# Designing a minibinder against ribosomal protein uS17

The target is uS17, a protein of the small ribosomal subunit, from an unclassified Acidobacteriota bacterium.

Target sequence: MADKASTGRHRPTRTGKVSSRSGNKTIVVEITRKVQHPLYKRYINQTKKFYAHDERDQCQVGDWVRIVETRPLSRLKRWRLQEILRHGSGNVAVEKSEKSQT

Starting binder, a helical miniprotein of 73 residues: PSYAEKRAYYRMNAVMFFNDFFEDDPAEKARYRPLFDRMFDEFFEYAMRTGEVKSFDEFMDRFENMFVDAIQQ

Predicted starting complex, target first:
């Protein structure tokens, strides 16, 4: 069995923010970088989208997550949720209206 | 591109990640900024000195994972 601490495993991971949810256990994770536009020489934002499987539907829009590459689950979905790193600012109000203030 | 120019580009993106990651919590952002700065400098130096990091994208992916792992202790 391989030790996780030392082996340099071949499972690429990415960190990004969930930009949307599908009702079919799919999240869209976006990663944004500043790149220099070749003509204007200004930095612009470039966003890449990754489609990941969220088996338990744990993510909300705005959450920061780590996704890991996996066997293709569909034409676009080649990643799965590994962990939620941080809840984002875009959280909706609590589902029950009466209690979870503060 | 010079070392300084490359560092500025890499750092601009790393800082963008850091600011977005801690967007909602200025106290936590301030708490972890020294760690962020140290880890960036160390990993950037490693990457430039050794050539073991083959691209900007690889640098950002590895740096982000390393930083998140460090703060989750």

The site lies mostly on the target's β-strands. It combines basic side chains (R14, K17, R33, K34, R66 and R86) with aromatic and aliphatic ones (Y43, W64 and L85) and several threonines. The binder meets it mainly through its first and third helices.

All structures and binding effects described here are computed predictions, with no measurements behind them. Each mutant is built on the best design so far, called the reference, and is compared with it.

## D20F and F21L

The double mutant D20F/F21L is predicted to bind far worse than the starting design, which remains the reference. Both positions lie at the end of the binder's first helix. D20 rests against target W64, while F21 packs against target W64, L85 and R86 and hydrogen-bonds to R86 through its backbone.

The model cannot place the mutant reliably, so its contacts are unknown. Leucine may be a poor substitute for the broad ring at 21, or phenylalanine may crowd position 20. This pair does not separate the two possibilities.

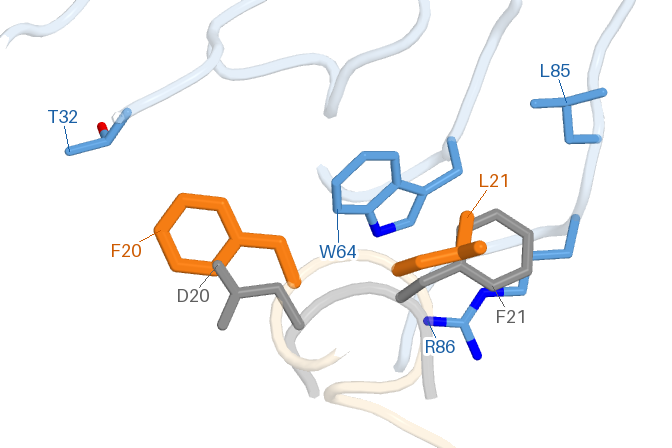
D20F and F21L near target T32, W64, L85 and R86, with old side chains in gray, new ones in orange and target residues in blue. Each close-up shows one of several predicted models, with close polar atoms joined by dashes; the text follows the consensus of the predictions, so the two can differ.

## Y9F

Y9F leaves predicted affinity about the same and is not kept. In the first helix, binder Y9 hydrogen-bonds to the backbone of target K34 and packs against K34 and Y43. Phenylalanine loses the hydrogen bond but preserves the packing and extends it to target V35. Elsewhere, binder N65 gains a hydrogen bond to the backbone of target T13. The hydroxyl therefore seems dispensable, perhaps because the new contacts make up for it.

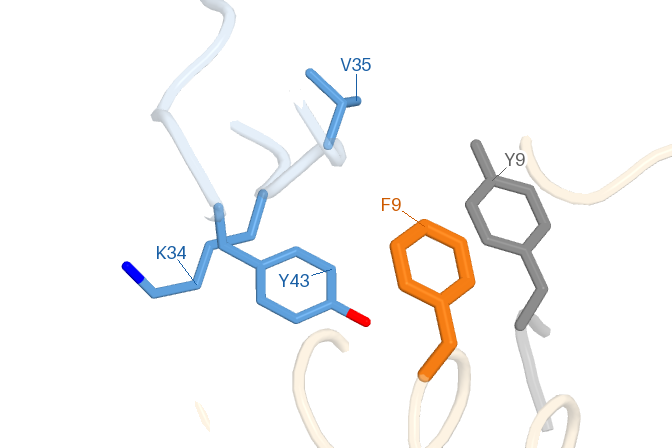
Y9F beside target K34, V35 and Y43.

## Q72R

With Q72R, the binder is predicted to bind better, and this mutant becomes the reference. Q72, just beyond the third helix, only grazes target L85. The longer, positively charged arginine forms a salt bridge with target E83. It also comes close to the like charge of target R66, but the new ion pair apparently outweighs that repulsion.

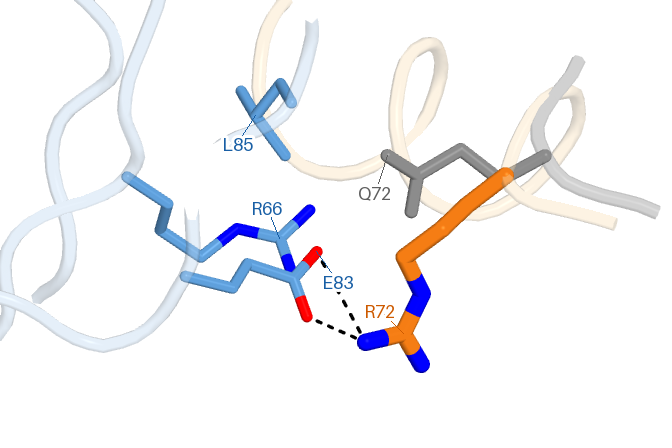
Q72R with target R66, E83 and L85.

## D24E and D61Y

Predicted affinity is much higher with D24E and D61Y together, and both are carried forward. In the loop after the first helix, binder D24 forms a salt bridge with target R86 and packs against S89. Glutamate retains only the S89 contact. In the third helix, binder D61 pairs with target R14 and R33, whereas tyrosine gives up both salt bridges and keeps the packing against R14. Binder Y9 also stops packing on target K34.

An aromatic ring can lie favorably along an arginine, which may help here. Still, these changes are mostly losses and do not explain so large a gain, and neither mutation can take the credit alone.

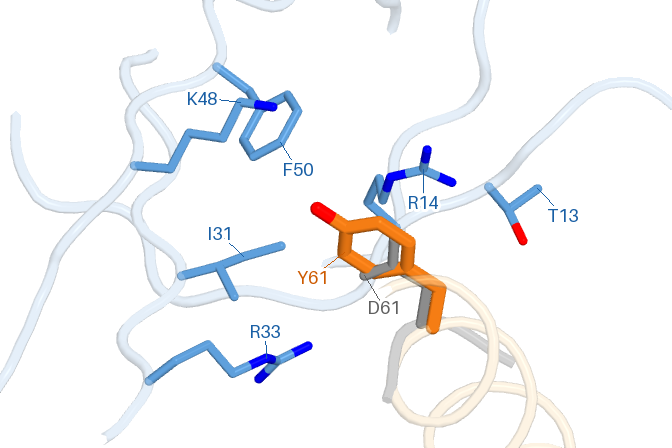
D61Y among target T13, R14, I31, R33, K48 and F50.

## E24I and E64W

Combining E24I with E64W makes the design far inferior by the score, and both are dropped. Isoleucine at binder position 24 leaves target S89 and only brushes H87 and G88. In the third helix, E64 loses its salt bridge with target R33, and the tryptophan packs against target T15 instead.

Binder M60 also loses its packing on R33, although binder D57 picks up a salt bridge to it. Disturbing the residues around this arginine is a plausible cause, but the loop mutation may contribute.

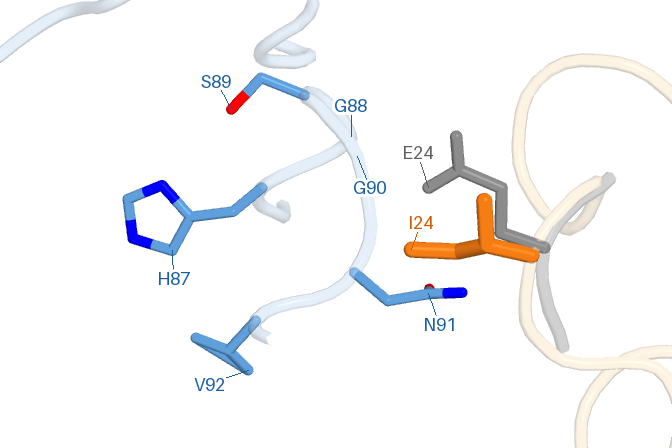
E24I near target H87, G88, S89, G90, N91 and V92.

## E24L

By the model, E24L is about as likely to bind as the reference, so E24 stays. Leucine keeps the contact with target S89 and adds one with G88. This loop position evidently does not need a negative charge. That shifts suspicion for the previous result toward E64W, although isoleucine branches closer to the backbone than leucine and may behave differently.

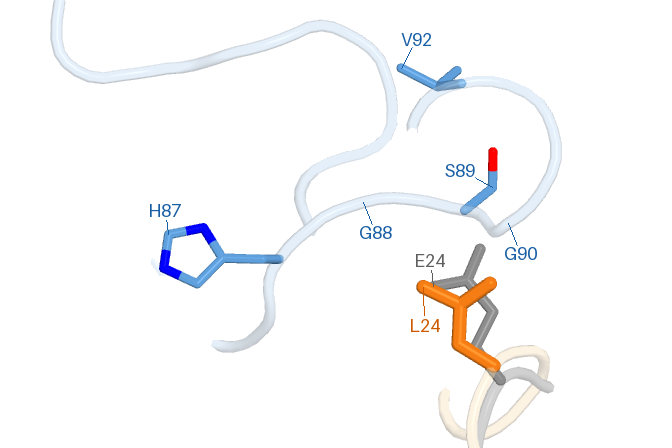
E24L alongside target H87, G88, S89, G90 and V92.

## E58D

E58D makes no appreciable difference to predicted binding and is not adopted. Neither acid at this position in the binder's third helix makes a lasting contact with the target, which fits the indifference to side-chain length.

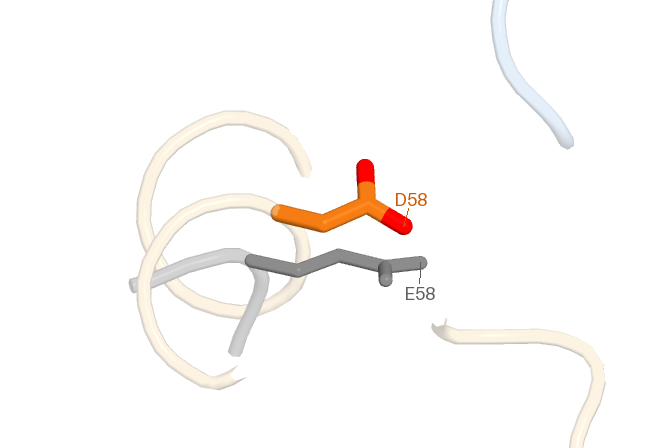
E58D, with no target residue near enough to be drawn.

## F21T

F21T is far less likely to bind, by the model, and the reference keeps its phenylalanine. That ring spans target W64, L85 and R86. With threonine, no dependable binding arrangement emerges. A small, polar side chain presumably cannot cover the same surface, and its branching is also less suited to a helix. This single mutation shows that F21 matters in its own right and suggests that F21L contributed to the earlier loss.

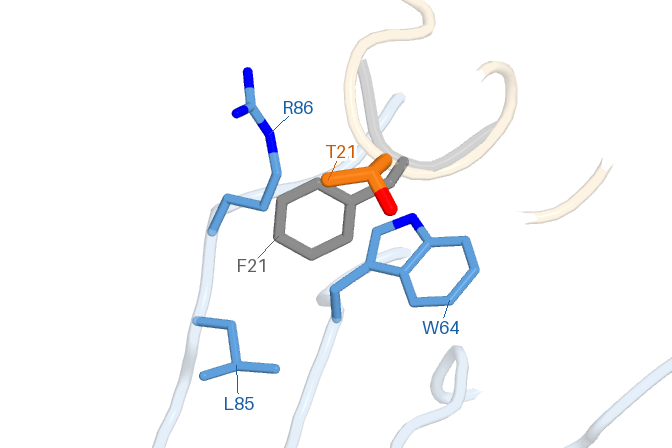
F21T, overlaid on the reference's pose, with target W64, L85 and R86.

## F56M and Y61D

The pair F56M/Y61D is level with the reference by the score and is not carried forward. Methionine at 56, in the binder's third helix, packs against target R33 as phenylalanine does. Aspartate at 61 still packs on target R14 and restores the salt bridges to R14 and R33. The hydrogen bond to target T15 passes from binder N65 to binder E64.

Position 61 thus seems able to engage R14 with either a ring or an acid, at least with methionine at 56. This is further reason not to attribute the D24E/D61Y gain to tyrosine alone.

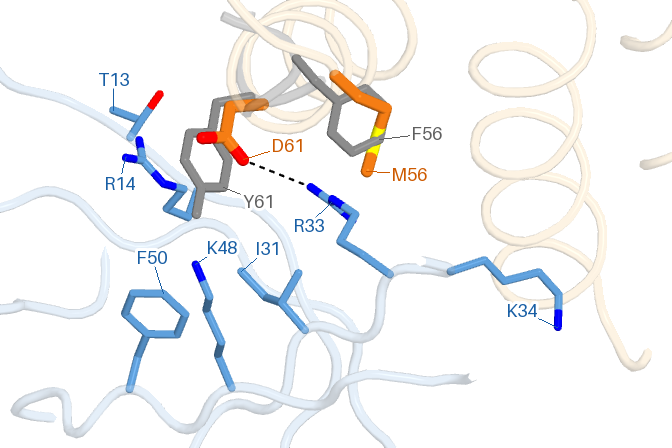
F56M and Y61D with target T13, R14, I31, R33, K34, K48 and F50.

## E24Y and V68N

Predicted affinity is lower for E24Y with V68N, and the reference is unchanged. Tyrosine in the binder's loop makes only a glancing contact with target S89. In the third helix, V68 packs against target L85, and asparagine retains that contact while adding a hydrogen bond to target T15.

The added bond may not repay the cost of putting a polar amide against a leucine. Weaker loop packing is another possible cause, and the two cannot be told apart here.

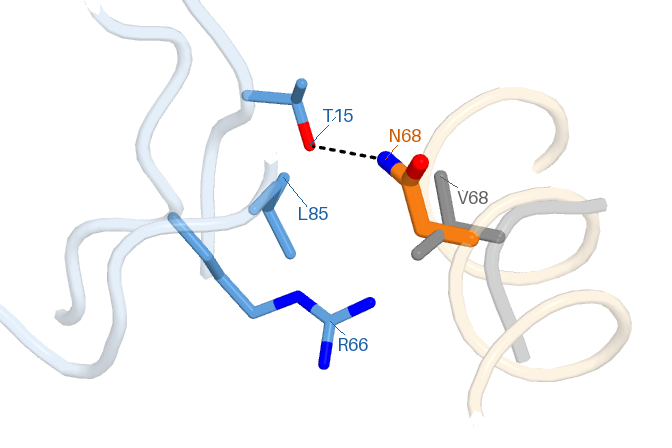
V68N near target T15, R66 and L85.

## F17Y and D25A

F17Y with D25A is predicted to bind better, giving a new reference. In the first helix, binder F17 packs against target W64. Tyrosine keeps that contact, adds packing against target I31 and hydrogen-bonds to target T15, while binder N65 loses its own bond to T15. Binder Y61 now also reaches target F50.

In the loop, D25A gives up a salt bridge with target R86, leaving only a faint contact. The extra interactions make tyrosine an attractive explanation for the gain, but neither mutation is tested alone.

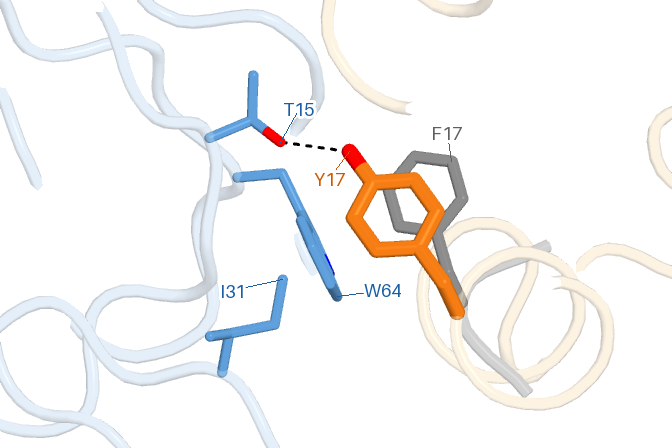
F17Y with target T15, I31 and W64.

## R72N

R72N lowers predicted affinity sharply and is discarded. The reference's arginine pairs with target E83 despite the nearby target R66, whereas the asparagine mutant has no reliably modelled position on the target. Asparagine is short and neutral, so it cannot form that salt bridge. Together with Q72R, this suggests that reach and positive charge are useful here, though the effect is surprisingly large given that the starting design docks with glutamine.

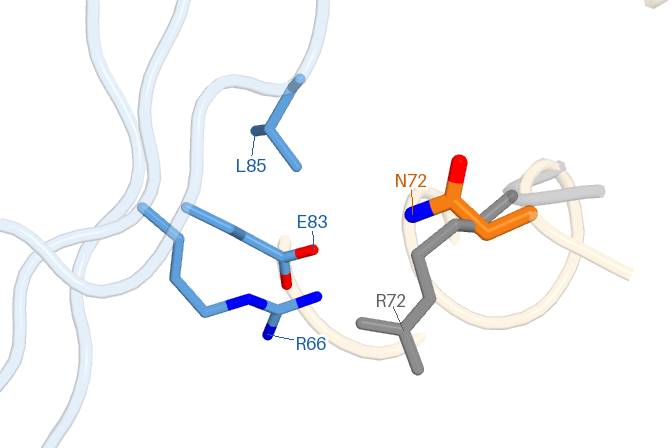
R72N, overlaid on the reference's pose, with target R66, E83 and L85.

## E64A and N65E

The model rates E64A/N65E much less likely to bind, so neither mutation is kept. Alanine at binder position 64 loses the salt bridge to target R33 and scarcely reaches T15. Binder N65 hydrogen-bonds to target R66 and to T13, including its backbone. Glutamate bonds to target H10 and T13 instead, and having no hydrogen-bond donor in its side chain, it cannot fully imitate asparagine.

Binder N13 and D57 gain contacts with target R33, but binder Y17 loses target I31. Either mutation could drive the decline.

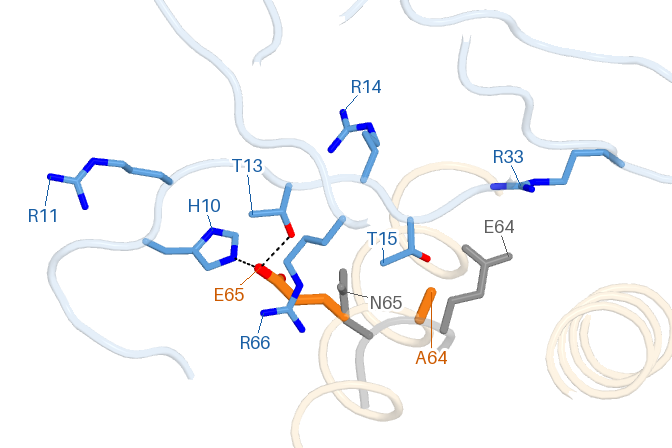
E64A and N65E among target H10, R11, T13, R14, T15, R33 and R66.

## Y61M

With Y61M, the design is predicted to bind much worse, and tyrosine stays. Binder Y61 packs against target R14 and F50, while methionine contacts P12 and R14 and leaves F50. Binder D57 gains a salt bridge to R14, but binder Y17 loses target I31 and binder E23 loses its salt bridge to target K17.

These scattered changes suggest that the binder shifts. Methionine offers R14 neither tyrosine's ring nor aspartate's charge, which may explain why it fares badly where those two are accommodated.

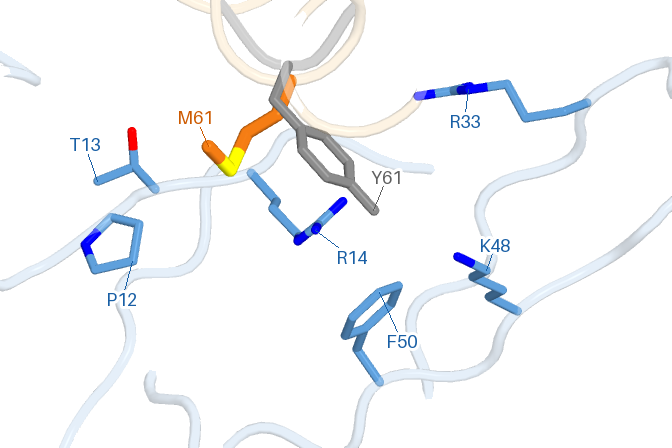
Y61M near target P12, T13, R14, R33, K48 and F50.

## Y17H and M60R

Y17H together with M60R is markedly inferior by the score and is set aside. Histidine at binder position 17 retains the hydrogen bond to target T15 and the packing on W64, but no longer reaches I31. In the third helix, M60 packs against target R33, whereas arginine hydrogen-bonds to the backbone of target T32.

The surrounding contacts rearrange. Binder E64 loses its salt bridge to target R33, binder D57 moves from target K48 to R33, and binder Y61 trades target F50 for I31. Binder Y9 regains packing on target K34. An added positive charge near R33 could cause this disruption, though the smaller ring at 17 may share the blame.

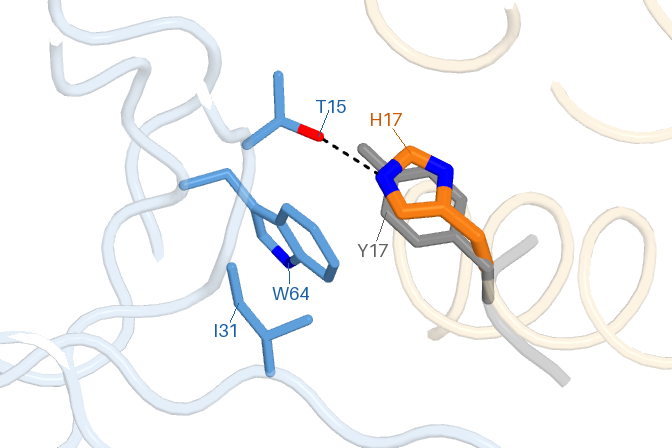
Y17H beside target T15, I31 and W64.

## F56Q and E64D

For F56Q with E64D, predicted affinity is far lower, and the reference stands. Both mutations loosen the third helix's hold on target R33. Glutamine at 56 hardly contacts it, and aspartate at 64 loses the salt bridge, only skimming target T15. The shorter acid probably lacks the necessary reach.

Binder N13 and D57 gain contacts with R33 and binder Y9 gains target V35, while binder Y17 loses target I31. As in the other mutants at 64, a salt bridge from D57 does not rescue the design, though each of them also carries a second mutation.

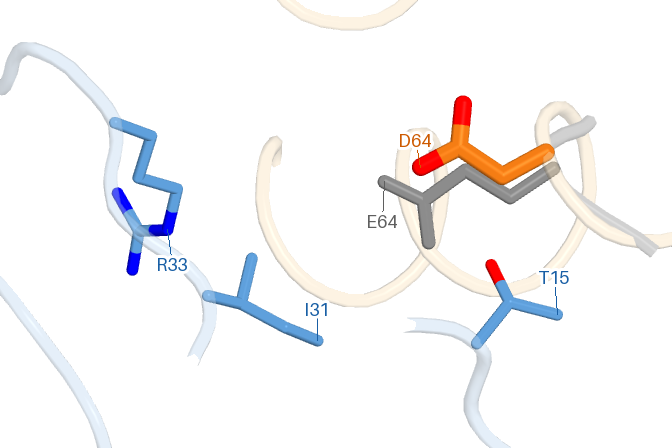
E64D with target T15, I31 and R33.

## The final design and what the target favors

The best design overall carries F17Y, D24E, D25A, D61Y and Q72R. It is predicted to bind far better than the starting design, and its interface is modelled with confidence.

Final sequence: PSYAEKRAYYRMNAVMYFNDFFEEAPAEKARYRPLFDRMFDEFFEYAMRTGEVKSFDEFMYRFENMFVDAIRQ

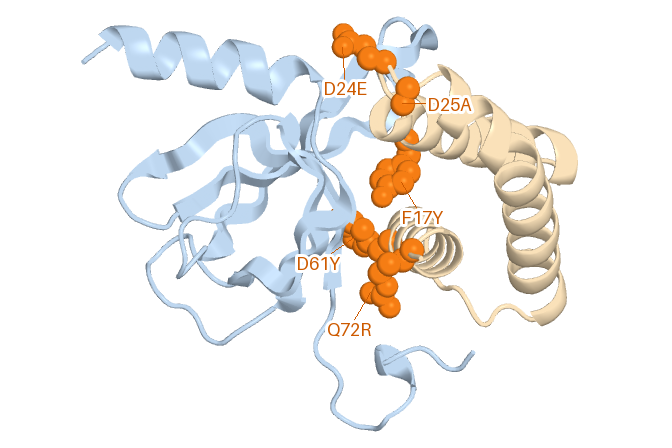
The final complex, with the target in pale blue, the binder in pale orange and the side chains that differ from the start as orange spheres.

The predictions favor aromatic side chains around target W64: phenylalanine at binder position 21, which also covers target L85 and R86, and probably tyrosine at 17, which reaches target T15 and I31. They favor arginine at binder position 72, facing target E83, and tyrosine or aspartate at 61, against target R14. These positions have the clearest support, since F21T, R72N and Y61M each cause a large predicted loss alone.

Evidence from paired mutations favors surrounding target R33 with nonpolar side chains at binder positions 56 and 60 and a glutamate at 64. It also supports keeping binder N65 for hydrogen bonds to target T13 and R66, and V68 against target L85. Binder positions 9, 24 and 58 tolerate phenylalanine, leucine and aspartate, respectively.

The changes to avoid, by these predictions, are a smaller side chain at 21, a short neutral one at 72, methionine at 61 and, more tentatively, replacing E64 or adding positive charge at 60. Although the site is rich in basic residues, adding acids is no general recipe: the favored design has fewer of them than the start.